Mutations in a minibinder designed against a fungal cytidine deaminase

The target is a cytidine deaminase from the fungal family Physalacriaceae. Its site consists mostly of loops, with small contributions from helices and strands, and the binder is a helical protein of 94 residues. All structures and binding effects described here come from computation rather than measurement.

Target sequence: MSLSSAERDNLIRAAFEAKDKAYSRYSHFPVGAALLAQDGAIVQGCSVDNVSYVDTICAERVAIVKAVSDGITNFRALAITSNLFSAISPCGLCRQVLHEFCDPHMPILLIPSDYPSSDVKETTLGGLFPS

Starting binder: GFYEYWVEKAMKEGEDPAYIIFYLMEAYKNGKISVDELRRLIKIVADRELEYISPYELALILGFFKDNLSPKEYKEFLKIFEDYPDVEEILAQQ

Computed backbone of the complex, before any changes:
Amino acid sequence: MSLSSAERDNLIRAAFEAKDKAYSRYSHFPVGAALLAQDGAIVQGCSVDNVSYVDTICAERVAIVKAVSDGITNFRALAITSNLFSAISPCGLCRQVLHEFCDPHMPILLIPSDYPSSDVKETTLGGLFPS
Amino acid sequence: GFYEYWVEKAMKEGEDPAYIIFYLMEAYKNGKISVDELRRLIKIVADRELEYISPYELALILGFFKDNLSPKEYKEFLKIFEDYPDVEEILAQQ
């Protein structure tokens, strides 16, 4: 469950790189995500807006479906960032998709846009559900 | 009306509030409900379920308002989300 400092830094960097590729025509709100696979591979996803708003795909869901399509179904961590100075959490649909494949104790790094000036908010997948 | 019934049923059944709003936006675009009905129905959802709408989902909703409503209507619709955390920063990106 623990991440080395290098793994953590690489995952955060990958999330920011993914955000730069987002298609944000309708939201103007790019989101980037990165999944750390059990074997150390990093799978990036970016948000993809659609003119039919119900067809939008959030960054973490893109990362999950991309990973699964490549045969990767076991994950050690997820990082998410946006252009907000506050950390953002996944939406409800993304939480359900993540629950299908990810341990509830898996760490999730919620990264403010001005990182490293602001600290990463660290939580778990299980900790994201309202109680 | 039918859309009011559907909204209440969808919320009771645990449907994602942002997706309820997305469907209402589609109904408006397709001429099935008026702009006044759209505002009222979105407000019902937001007043009860605001905390379950993610910043990304809100950014999509606000983008729809900007792209599809008159300037006067846009200002009225923004009030629905005035208490959302960081709404001003999200609006600044629009």
């Amino acid at each position: 469950m623990s991440l080395s400092s290098a793994e953590r830094d690489n995952l955060i960097r990958a999330a920011f790189e993914a955000k730069d590729k987002a298609y944000s025509r309708y939201s103007h709100f790019p989101v980037g995500a990165a999944l750390l696979a059990q074997d150390g591979a990093i799978v990036q996803g970016c948000s993809v807006d659609n003119v039919s708003y119900v067809d939008t795909i959030c960054a973490e869901r893109v990362a999950i479906v991309k990973a699964v399509s490549d045969g990767i179904t076991n994950f050690r961590a997820l990082a998410i960032t946006s252009n907000l100075f506050s950390a953002i959490s996944p939406c409800g649909l993304c939480r359900q998709v993540l629950h299908e494949f990810c341990d509830p104790h898996m760490p999730i790094l919620l990264i403010p846009s001005d990182y490293p000036s602001s600290d990463v908010k660290e939580t778990t997948l299980g900790g994201l559900f309202p109680s | 009306g039918f859309y009011e019934y559907w909204v209440e049923k969808a919320m009771k059944e645990g449907e994602d509030p942002a997706y309820i709003i997305f469907y209402l936006m589609e109904a408006y675009k397709n001429g099935k409900i008026s702009v006044d009905e759209l505002r009222r129905l979105i407000k019902i959802v937001a007043d009860r379920e605001l905390e379950y709408i993610s910043p990304y989902e809100l950014a999509l909703i606000l983008g729809f308002f900007k792209d599809n409503l008159s300037p006067k209507e846009y200002k009225e619709f923004l009030k629905i989300f005035e208490d959302y955390p960081d709404v001003e920063e999200i609006l600044a990106q629009q």

Each step mutates the parent, meaning the best design so far, and is compared with it. Mutations are always in the binder.

Step 1 makes Leu60Ala in helix 4, where the leucine packs against the target's Ser27, Tyr53 and Thr56. The mutation is predicted to weaken binding and is dropped. Alanine reaches only Tyr53, so its methyl group probably leaves empty space between these target loops.

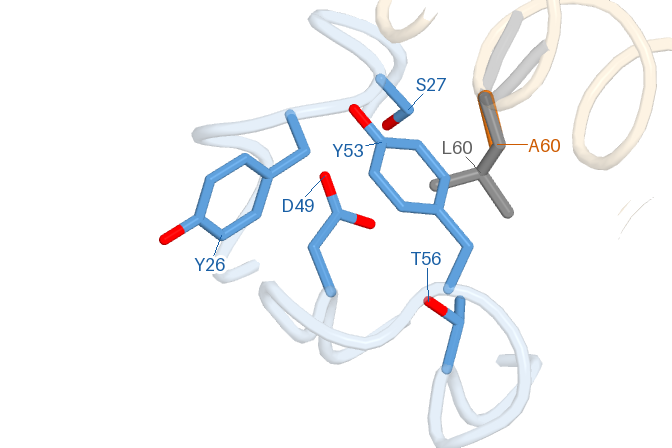
Leu60Ala near the target's Ser27, Tyr53 and Thr56, with the old side chain gray, the new one orange and target residues blue. Throughout, dashed lines are the polar contacts of just the one model drawn; the text follows the consensus of the predictions, so the two can differ.

Step 2 combines Pro55Leu, Glu57Ser, Ala59Leu and Gln93Leu. On the target, Pro55 touches Phe29, Leu84 and Ile88, Glu57 touches Cys91, Ala59 lies against Ser27 and Phe29, and Gln93 hydrogen-bonds to the Asn83 backbone. Swapping these in is expected to leave a far weaker binder, and the parent stays. The variant cannot be placed reliably on the target. Two added leucines may crowd helix 4 against the target's Phe29, but no mutation can be singled out.

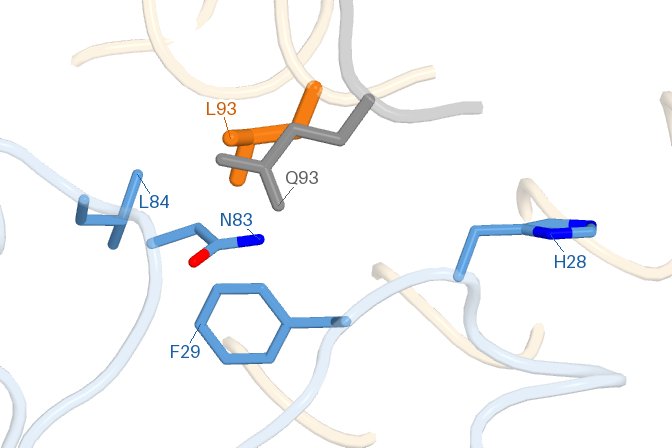
Gln93Leu near the target's Phe29, Asn83 and Leu84.

Step 3 makes Tyr19Glu, Met25Val, Tyr56Arg and Asp86Ala. In helix 2, Tyr19 covers the target's Val54 and Leu93, and Met25 meets its Tyr53. Tyr56, in helix 4, sits among the target's Ser27, Phe29, Val31, Ser47 and Cys58 and hydrogen-bonds to Asp49, while Asp86 bonds to the target's Ser86. Were the binder to take these on, the predicted result would be a loss of binding, so none is kept. Arg56 retains only Phe29 and Cys58, and the other three substitutes make little or no contact. Charged groups are probably poor replacements for the two packed rings.

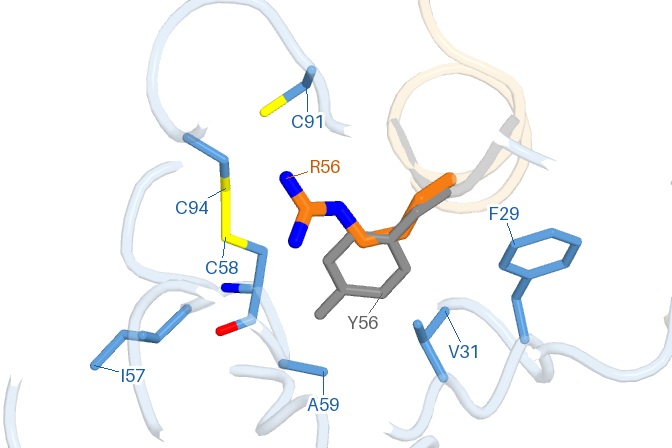
Tyr56Arg near the target's Phe29, Val31 and Cys58.

Step 4 makes Asp16Tyr, Glu26Arg, Ser54Glu and Phe64Trp. Asp16 grazes the target's Gly92 and Leu93, Glu26 grazes its Val51 to Tyr53, Ser54 rests on Cys91, and Phe64 packs against Tyr53 with a hydrogen bond involving the backbone. With these mutations, the modelled hold on the target loosens, and the parent is retained. Tyr16 packs on Gly92 and Leu93 and bonds to the Gly92 backbone, Glu54 forms a salt bridge with the target's Arg95, and Arg26 brushes its Val54. Trp64 keeps the packing but not the bond. With these gains, the contacts do not readily explain the decline.

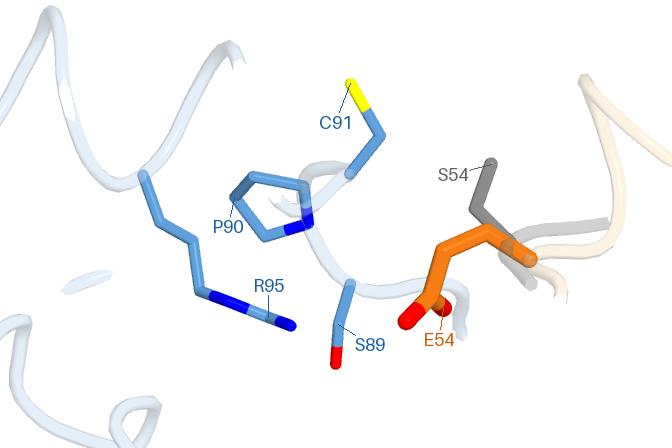
Ser54Glu near the target's Cys91 and Arg95.

Step 5 makes Lys29Arg, Glu49Gly and Pro55Ala. Lys29 in helix 2 and Glu49 in helix 3 have no lasting target contact, while Pro55 meets the target's Phe29, Leu84 and Ile88. This variant is predicted to bind more tightly and becomes the parent. Arg29 hydrogen-bonds to the backbone of the target's Val51, Gly49 makes no contact, and Ala55 keeps Phe29 and Ile88. Arginine's reach may account for the gain, though it is not tested alone.

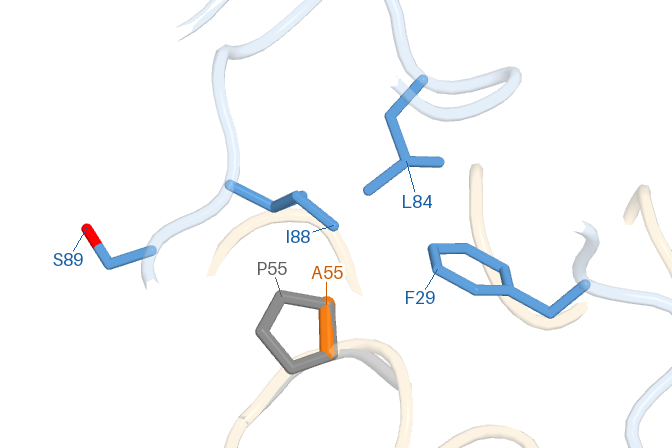
Pro55Ala near the target's Phe29, Leu84 and Ile88.

Step 6 makes Tyr56Trp, replacing the ring that lies between the target's Phe29 and Cys58 and bonds to its Asp49. The mutation weakens predicted binding and is discarded. Tryptophan adds packing on the target's Thr56 and Ile57 but loses Ser27 and the Asp49 bond. The pocket seems to favor tyrosine's shape and hydroxyl over extra bulk.

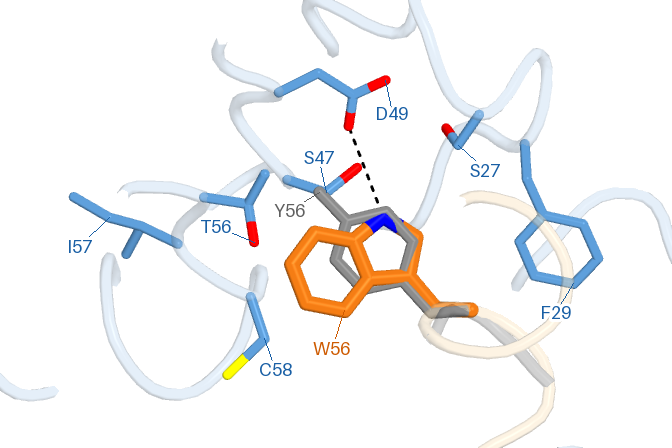
Tyr56Trp near the target's Ser27, Phe29, Asp49, Thr56 and Ile57.

Step 7 makes Met25Val, Glu26Tyr, Arg29Val and Leu60Asn. Met25 touches the target's Tyr53, Glu26 has no stable partner, Arg29 bonds to Val51, and Leu60 spans Ser27, Tyr53 and Thr56. Introducing the set is expected to give a far weaker binder, so it is rejected. Val25 shifts to the target's Val54, Tyr26 and Val29 make no lasting contact, and Asn60 keeps only Thr56. The binder's Asp67 gains a bond to Tyr53, but its Tyr19, Phe22 and Tyr23 all lose packing, suggesting that helix 2 no longer sits as closely.

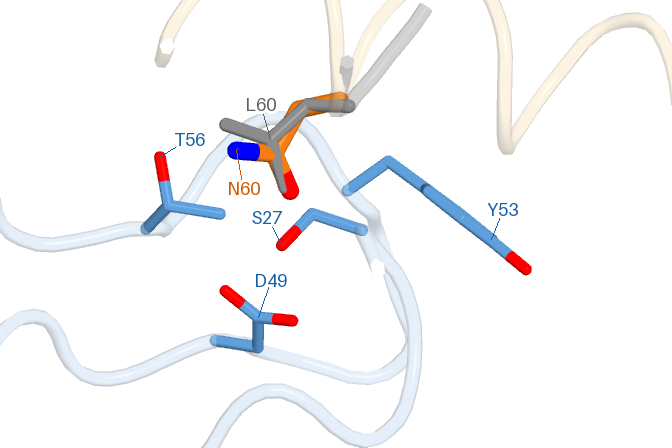
Leu60Asn near the target's Ser27, Tyr53 and Thr56.

Step 8 makes Ala55Pro at the start of helix 4, where alanine touches the target's Phe29 and Ile88. Were the binder to regain proline, predicted binding would be about the same, so alanine stays. Proline makes the same contacts and generally fits a helix's first turn. The gain in step 5 therefore probably comes from Lys29Arg, Glu49Gly or both.

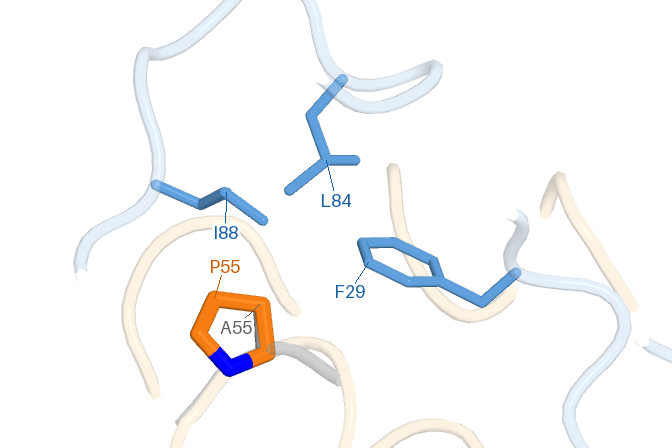
Ala55Pro near the target's Phe29 and Ile88.

Step 9 makes Ala55Phe, again beside the target's Phe29 and Ile88. With phenylalanine, the computed hold loosens, and alanine remains. The ring adds the target's Leu84, and the binder's Glu89 and Gln93 gain contacts nearby. However, its Ile90 loses Leu84, and its Tyr19 loses a hydrogen bond the parent makes to the target's Arg61. A large ring here may displace neighboring packing.

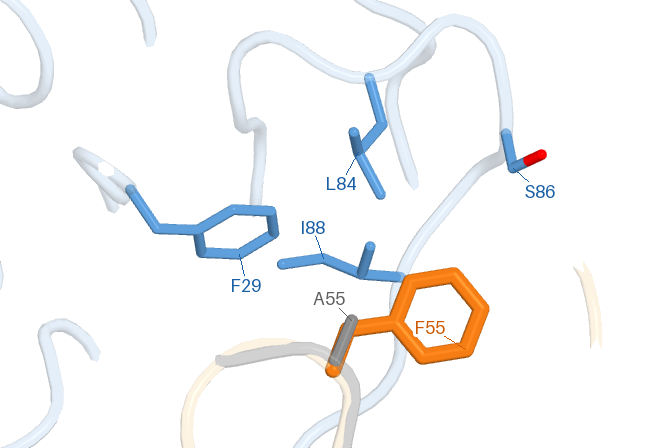
Ala55Phe near the target's Phe29, Leu84 and Ile88.

Step 10 makes Tyr52Leu, Tyr56Glu, Phe64Ile and Asp67Val. Tyr52 has no steady partner in this parent, Tyr56 fills the pocket by the target's Asp49, Phe64 packs on its Tyr53, and Asp67 skims its Tyr26 and Tyr53. The variant is predicted to bind far less tightly and is set aside. No dependable bound arrangement emerges. A carboxylate near the target's Asp49 is a plausible cause, although the other mutations may contribute.

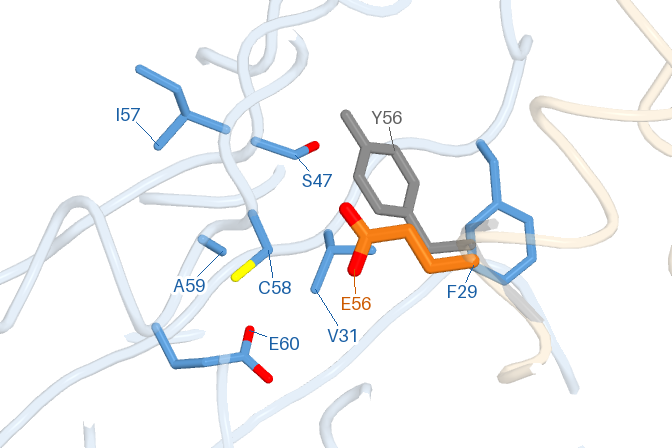
Tyr56Glu near the target's Phe29, Val31, Ser47 and Cys58.

Step 11 makes Arg29Val, Tyr52Met, Glu89Trp and Ile90Leu. Arg29 bonds to the target's Val51, and Tyr52 lacks a steady contact. In helix 6, Glu89 packs on the target's Leu84 and Phe85 and bonds to the Phe85 backbone, while Ile90 touches Phe29 and Leu84. The mutations weaken modelled binding and are not kept. Trp89 packs on Phe29, Asn83 and Leu84, Leu90 keeps only Phe29, and Met52 brushes the target's Gly92 and Pro130. The hydrogen bonds from positions 29 and 89 disappear, which the new packing may not offset.

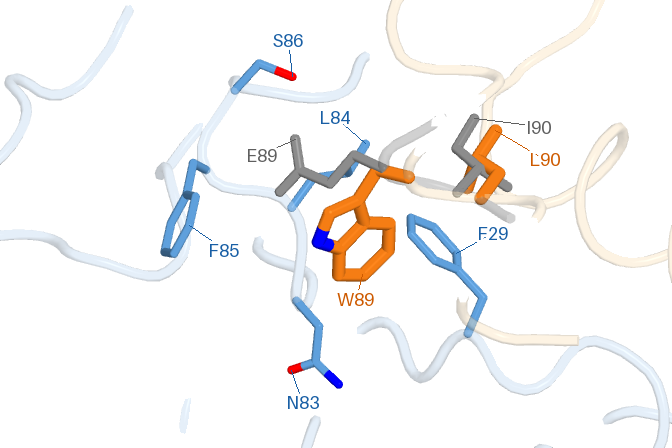
Glu89Trp and Ile90Leu near the target's Phe29, Asn83, Leu84 and Phe85.

Step 12 makes Leu60Ile, where leucine contacts the target's Ser27, Tyr53 and Thr56. Swapping in the isomer is expected to leave a weaker binder, so leucine stays. Isoleucine keeps Tyr53 and Thr56, but both it and the binder's Tyr56 lose Ser27. As size and hydrophobicity are similar, branching next to the backbone probably spoils the fit.

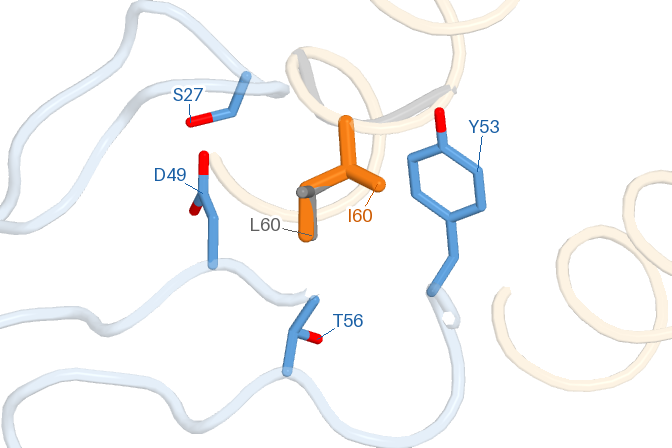
Leu60Ile near the target's Ser27, Tyr53 and Thr56.

Step 13 makes Phe22Ile, Glu26Leu and Leu60Gly. Phe22 lies on the target's Tyr53 and Val54, Glu26 has no lasting contact, and Leu60 bridges Ser27, Tyr53 and Thr56. Were these adopted, the computed result would be a loss of binding, so the parent stands. Ile22 keeps both partners, but Leu26 and Gly60 only graze the target. The binder's Tyr19 loses Val54 and Arg61, and its Tyr56 loses Ser27. Glycine likely leaves a cavity and may destabilize helix 4.

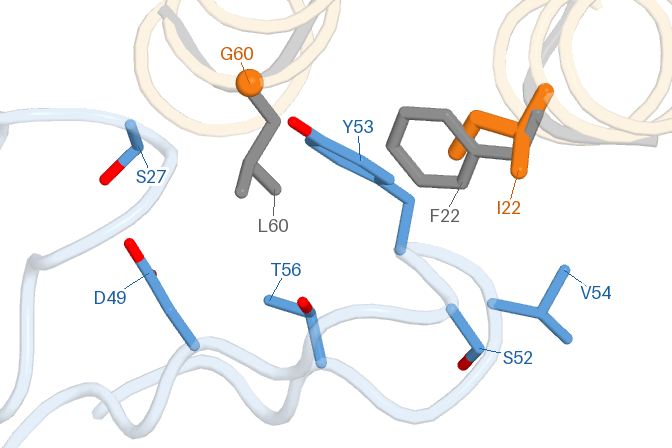
Leu60Gly and Phe22Ile near the target's Ser27, Tyr53, Val54 and Thr56.

Step 14 makes Leu60Ser, Gly63Gln and Phe64Met along helix 4. Leu60 and Phe64 both pack on the target's Tyr53, the leucine also on Ser27 and Thr56, and Gly63 lightly touches its Tyr26 and Tyr53. With these, the predicted hold loosens sharply, and the set is dropped. Gln63 reaches the target's Tyr26 and His28, while Ser60 and Met64 touch only Tyr53. The binder's Met25, Arg29 and Tyr56 also lose contacts. Thinner packing around Tyr53 may outweigh the additions.

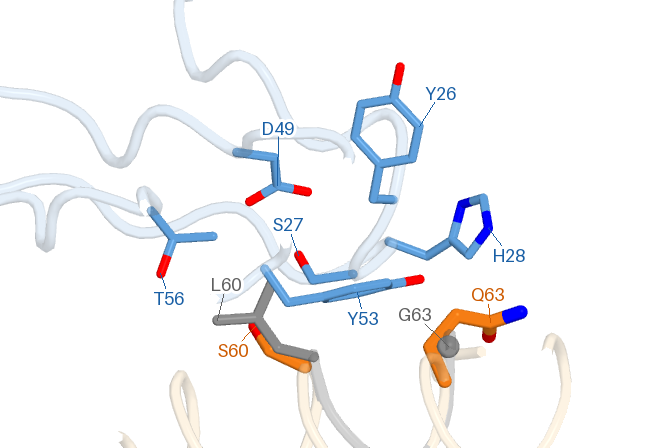
Leu60Ser and Gly63Gln near the target's Tyr26, His28, Tyr53 and Thr56.

Step 15 makes Asp16Glu in the loop before helix 2, where aspartate only skims the target's Gly92 and Leu93. The variant is predicted to bind more tightly and becomes the parent. Glutamate packs against both residues. Since the charge is unchanged, the extra methylene probably supplies the reach to this target helix.

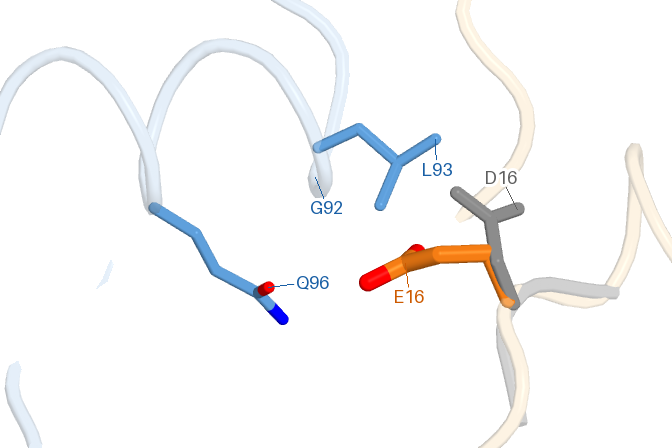
Asp16Glu near the target's Gly92 and Leu93.

Step 16 makes Lys12Glu, Glu26Asp, Asp86Glu and Val87Phe. Lys12 and Val87 have no steady target contact, Glu26 grazes the target's Val51 to Tyr53, and Asp86, in the loop before helix 6, bonds to its Ser86. Together the mutations strengthen predicted binding, and all are carried forward. Of the four, only Glu86 holds a contact, packing on the target's Leu84. The binder's Glu89 now bonds to the side chain and backbone of Ser86, and its Gln93 also meets Leu84. Helix 6 may be better seated, but no single mutation can be credited.

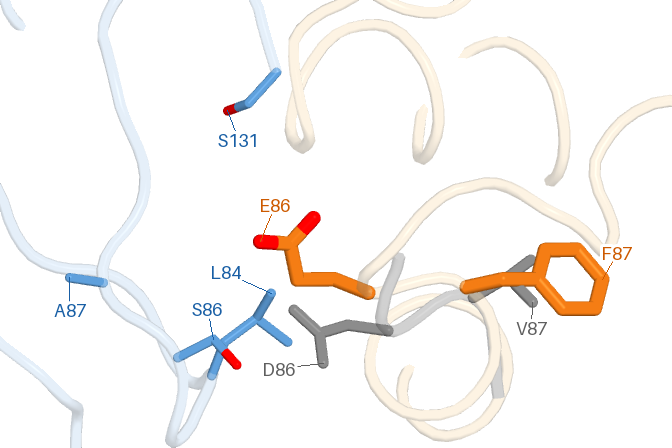
Asp86Glu and Val87Phe near the target's Leu84 and Ser86.

Step 17 makes Trp6Tyr, Leu41Ala and Gln93Leu. Trp6 and Leu41 have no lasting target contact, while Gln93 packs on the target's Phe29 and Leu84. Swapping these in is expected to leave a roughly equal binder, so the parent is kept. Tyr6 and Ala41 remain off the interface, and Leu93 trades Leu84 for the target's Asn83. This edge position appears to accept either side chain.

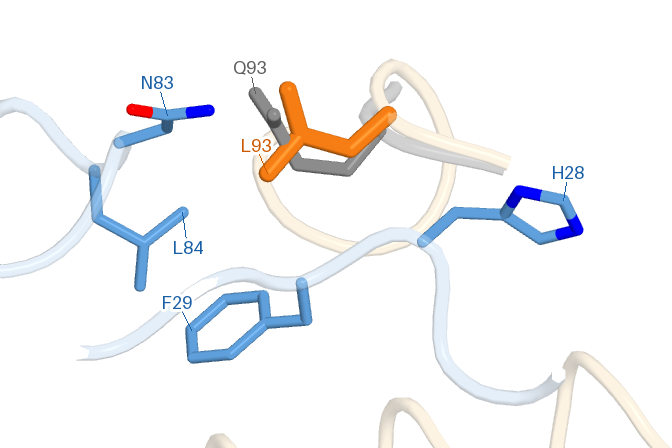
Gln93Leu near the target's Phe29, Asn83 and Leu84.

Step 18 makes Met25Glu, Leu60Val, Asp67Glu and Glu89Gln. Met25 packs on the target's Tyr53, which Asp67 grazes. Leu60 now touches the target's Tyr26 as well as Ser27, Tyr53 and Thr56, and Glu89 bonds to its Phe85 and Ser86. Were the binder to take these on, a large loss of binding would be expected, so they are rejected. Glu25 and Glu67 only brush Tyr53, Val60 loses Tyr26 and Ser27, and Gln89 loses its bonds to Ser86. The binder's Tyr56 also loses packing. These deficits probably add up.

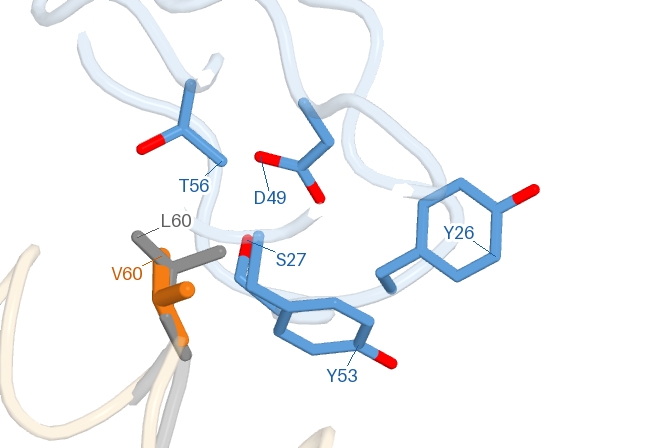
Leu60Val near the target's Tyr26, Ser27, Tyr53 and Thr56.

Step 19 makes Tyr19Leu, Glu57Phe and Leu60Val. Tyr19 covers the target's Val54 and Leu93, Glu57 rests on its Cys91, and Leu60 spans its Tyr26, Ser27, Tyr53 and Thr56. With these, the modelled hold loosens, and the parent remains. Leu19 keeps only Leu93, Phe57 still touches just Cys91, and Val60 keeps Ser27 and Tyr53. The binder's Tyr56 and Ala59 lose Ser27. The smaller side chains at 19 and 60 likely cover too little surface.

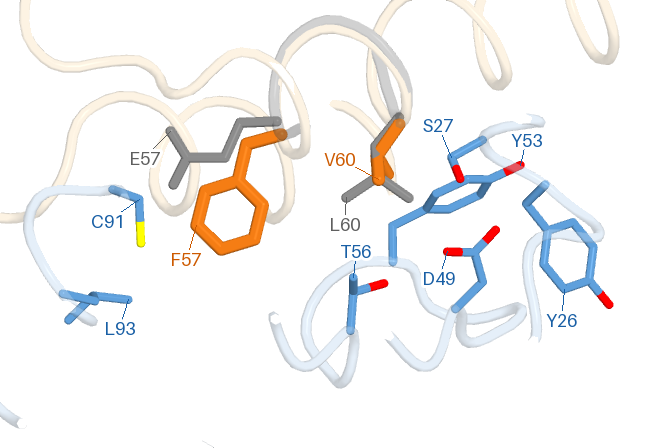
Leu60Val and Glu57Phe near the target's Ser27, Tyr53, Thr56 and Cys91.

The best design is the one from step 16, carrying Lys12Glu, Asp16Glu, Glu26Asp, Lys29Arg, Glu49Gly, Pro55Ala, Asp86Glu and Val87Phe. It is predicted to bind far better than the starting binder, and its interface is modelled with confidence.

Final binder: GFYEYWVEKAMEEGEEPAYIIFYLMDAYRNGKISVDELRRLIKIVADRGLEYISAYELALILGFFKDNLSPKEYKEFLKIFEDYPEFEEILAQQ

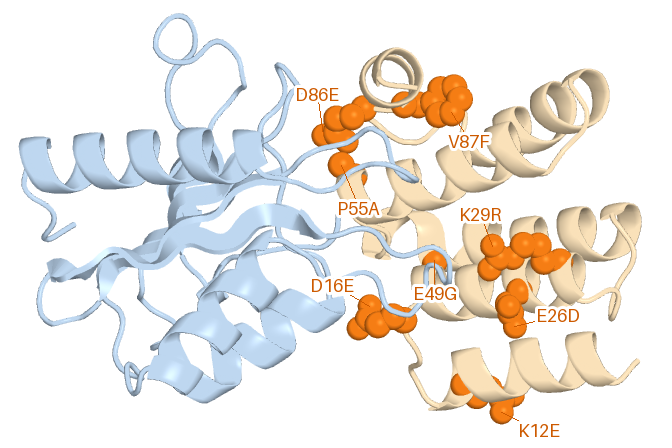
The final complex, with the target pale blue, the binder pale orange and side chains that differ from the start as orange spheres.

The predictions favor an interface centered on the binder's helix 4. Position 56 is best served by tyrosine, which packs between the target's Phe29 and Cys58 and bonds to Asp49. Position 60 favors leucine against the target's Ser27, Tyr53 and Thr56, and position 55 a compact alanine or proline against its Phe29 and Ile88. The binder's Tyr19, Phe22, Tyr23, Met25 and Phe64 cover the target's Tyr53 and Val54, though none is tested alone.

Around this core, the predictions favor long polar side chains. Glutamate at 16, beside the target's Gly92 and Leu93, is the only gain isolated to one mutation. Arginine at 29, bonding to the target's Val51 backbone, and glutamates at 86 and 89, along its Leu84 to Ser86 loop, are supported only in combination. The predictions disfavor phenylalanine at 55, tryptophan at 56, and smaller or β-branched residues at 60, and, less certainly, a charge at 56 or a polar residue at 60.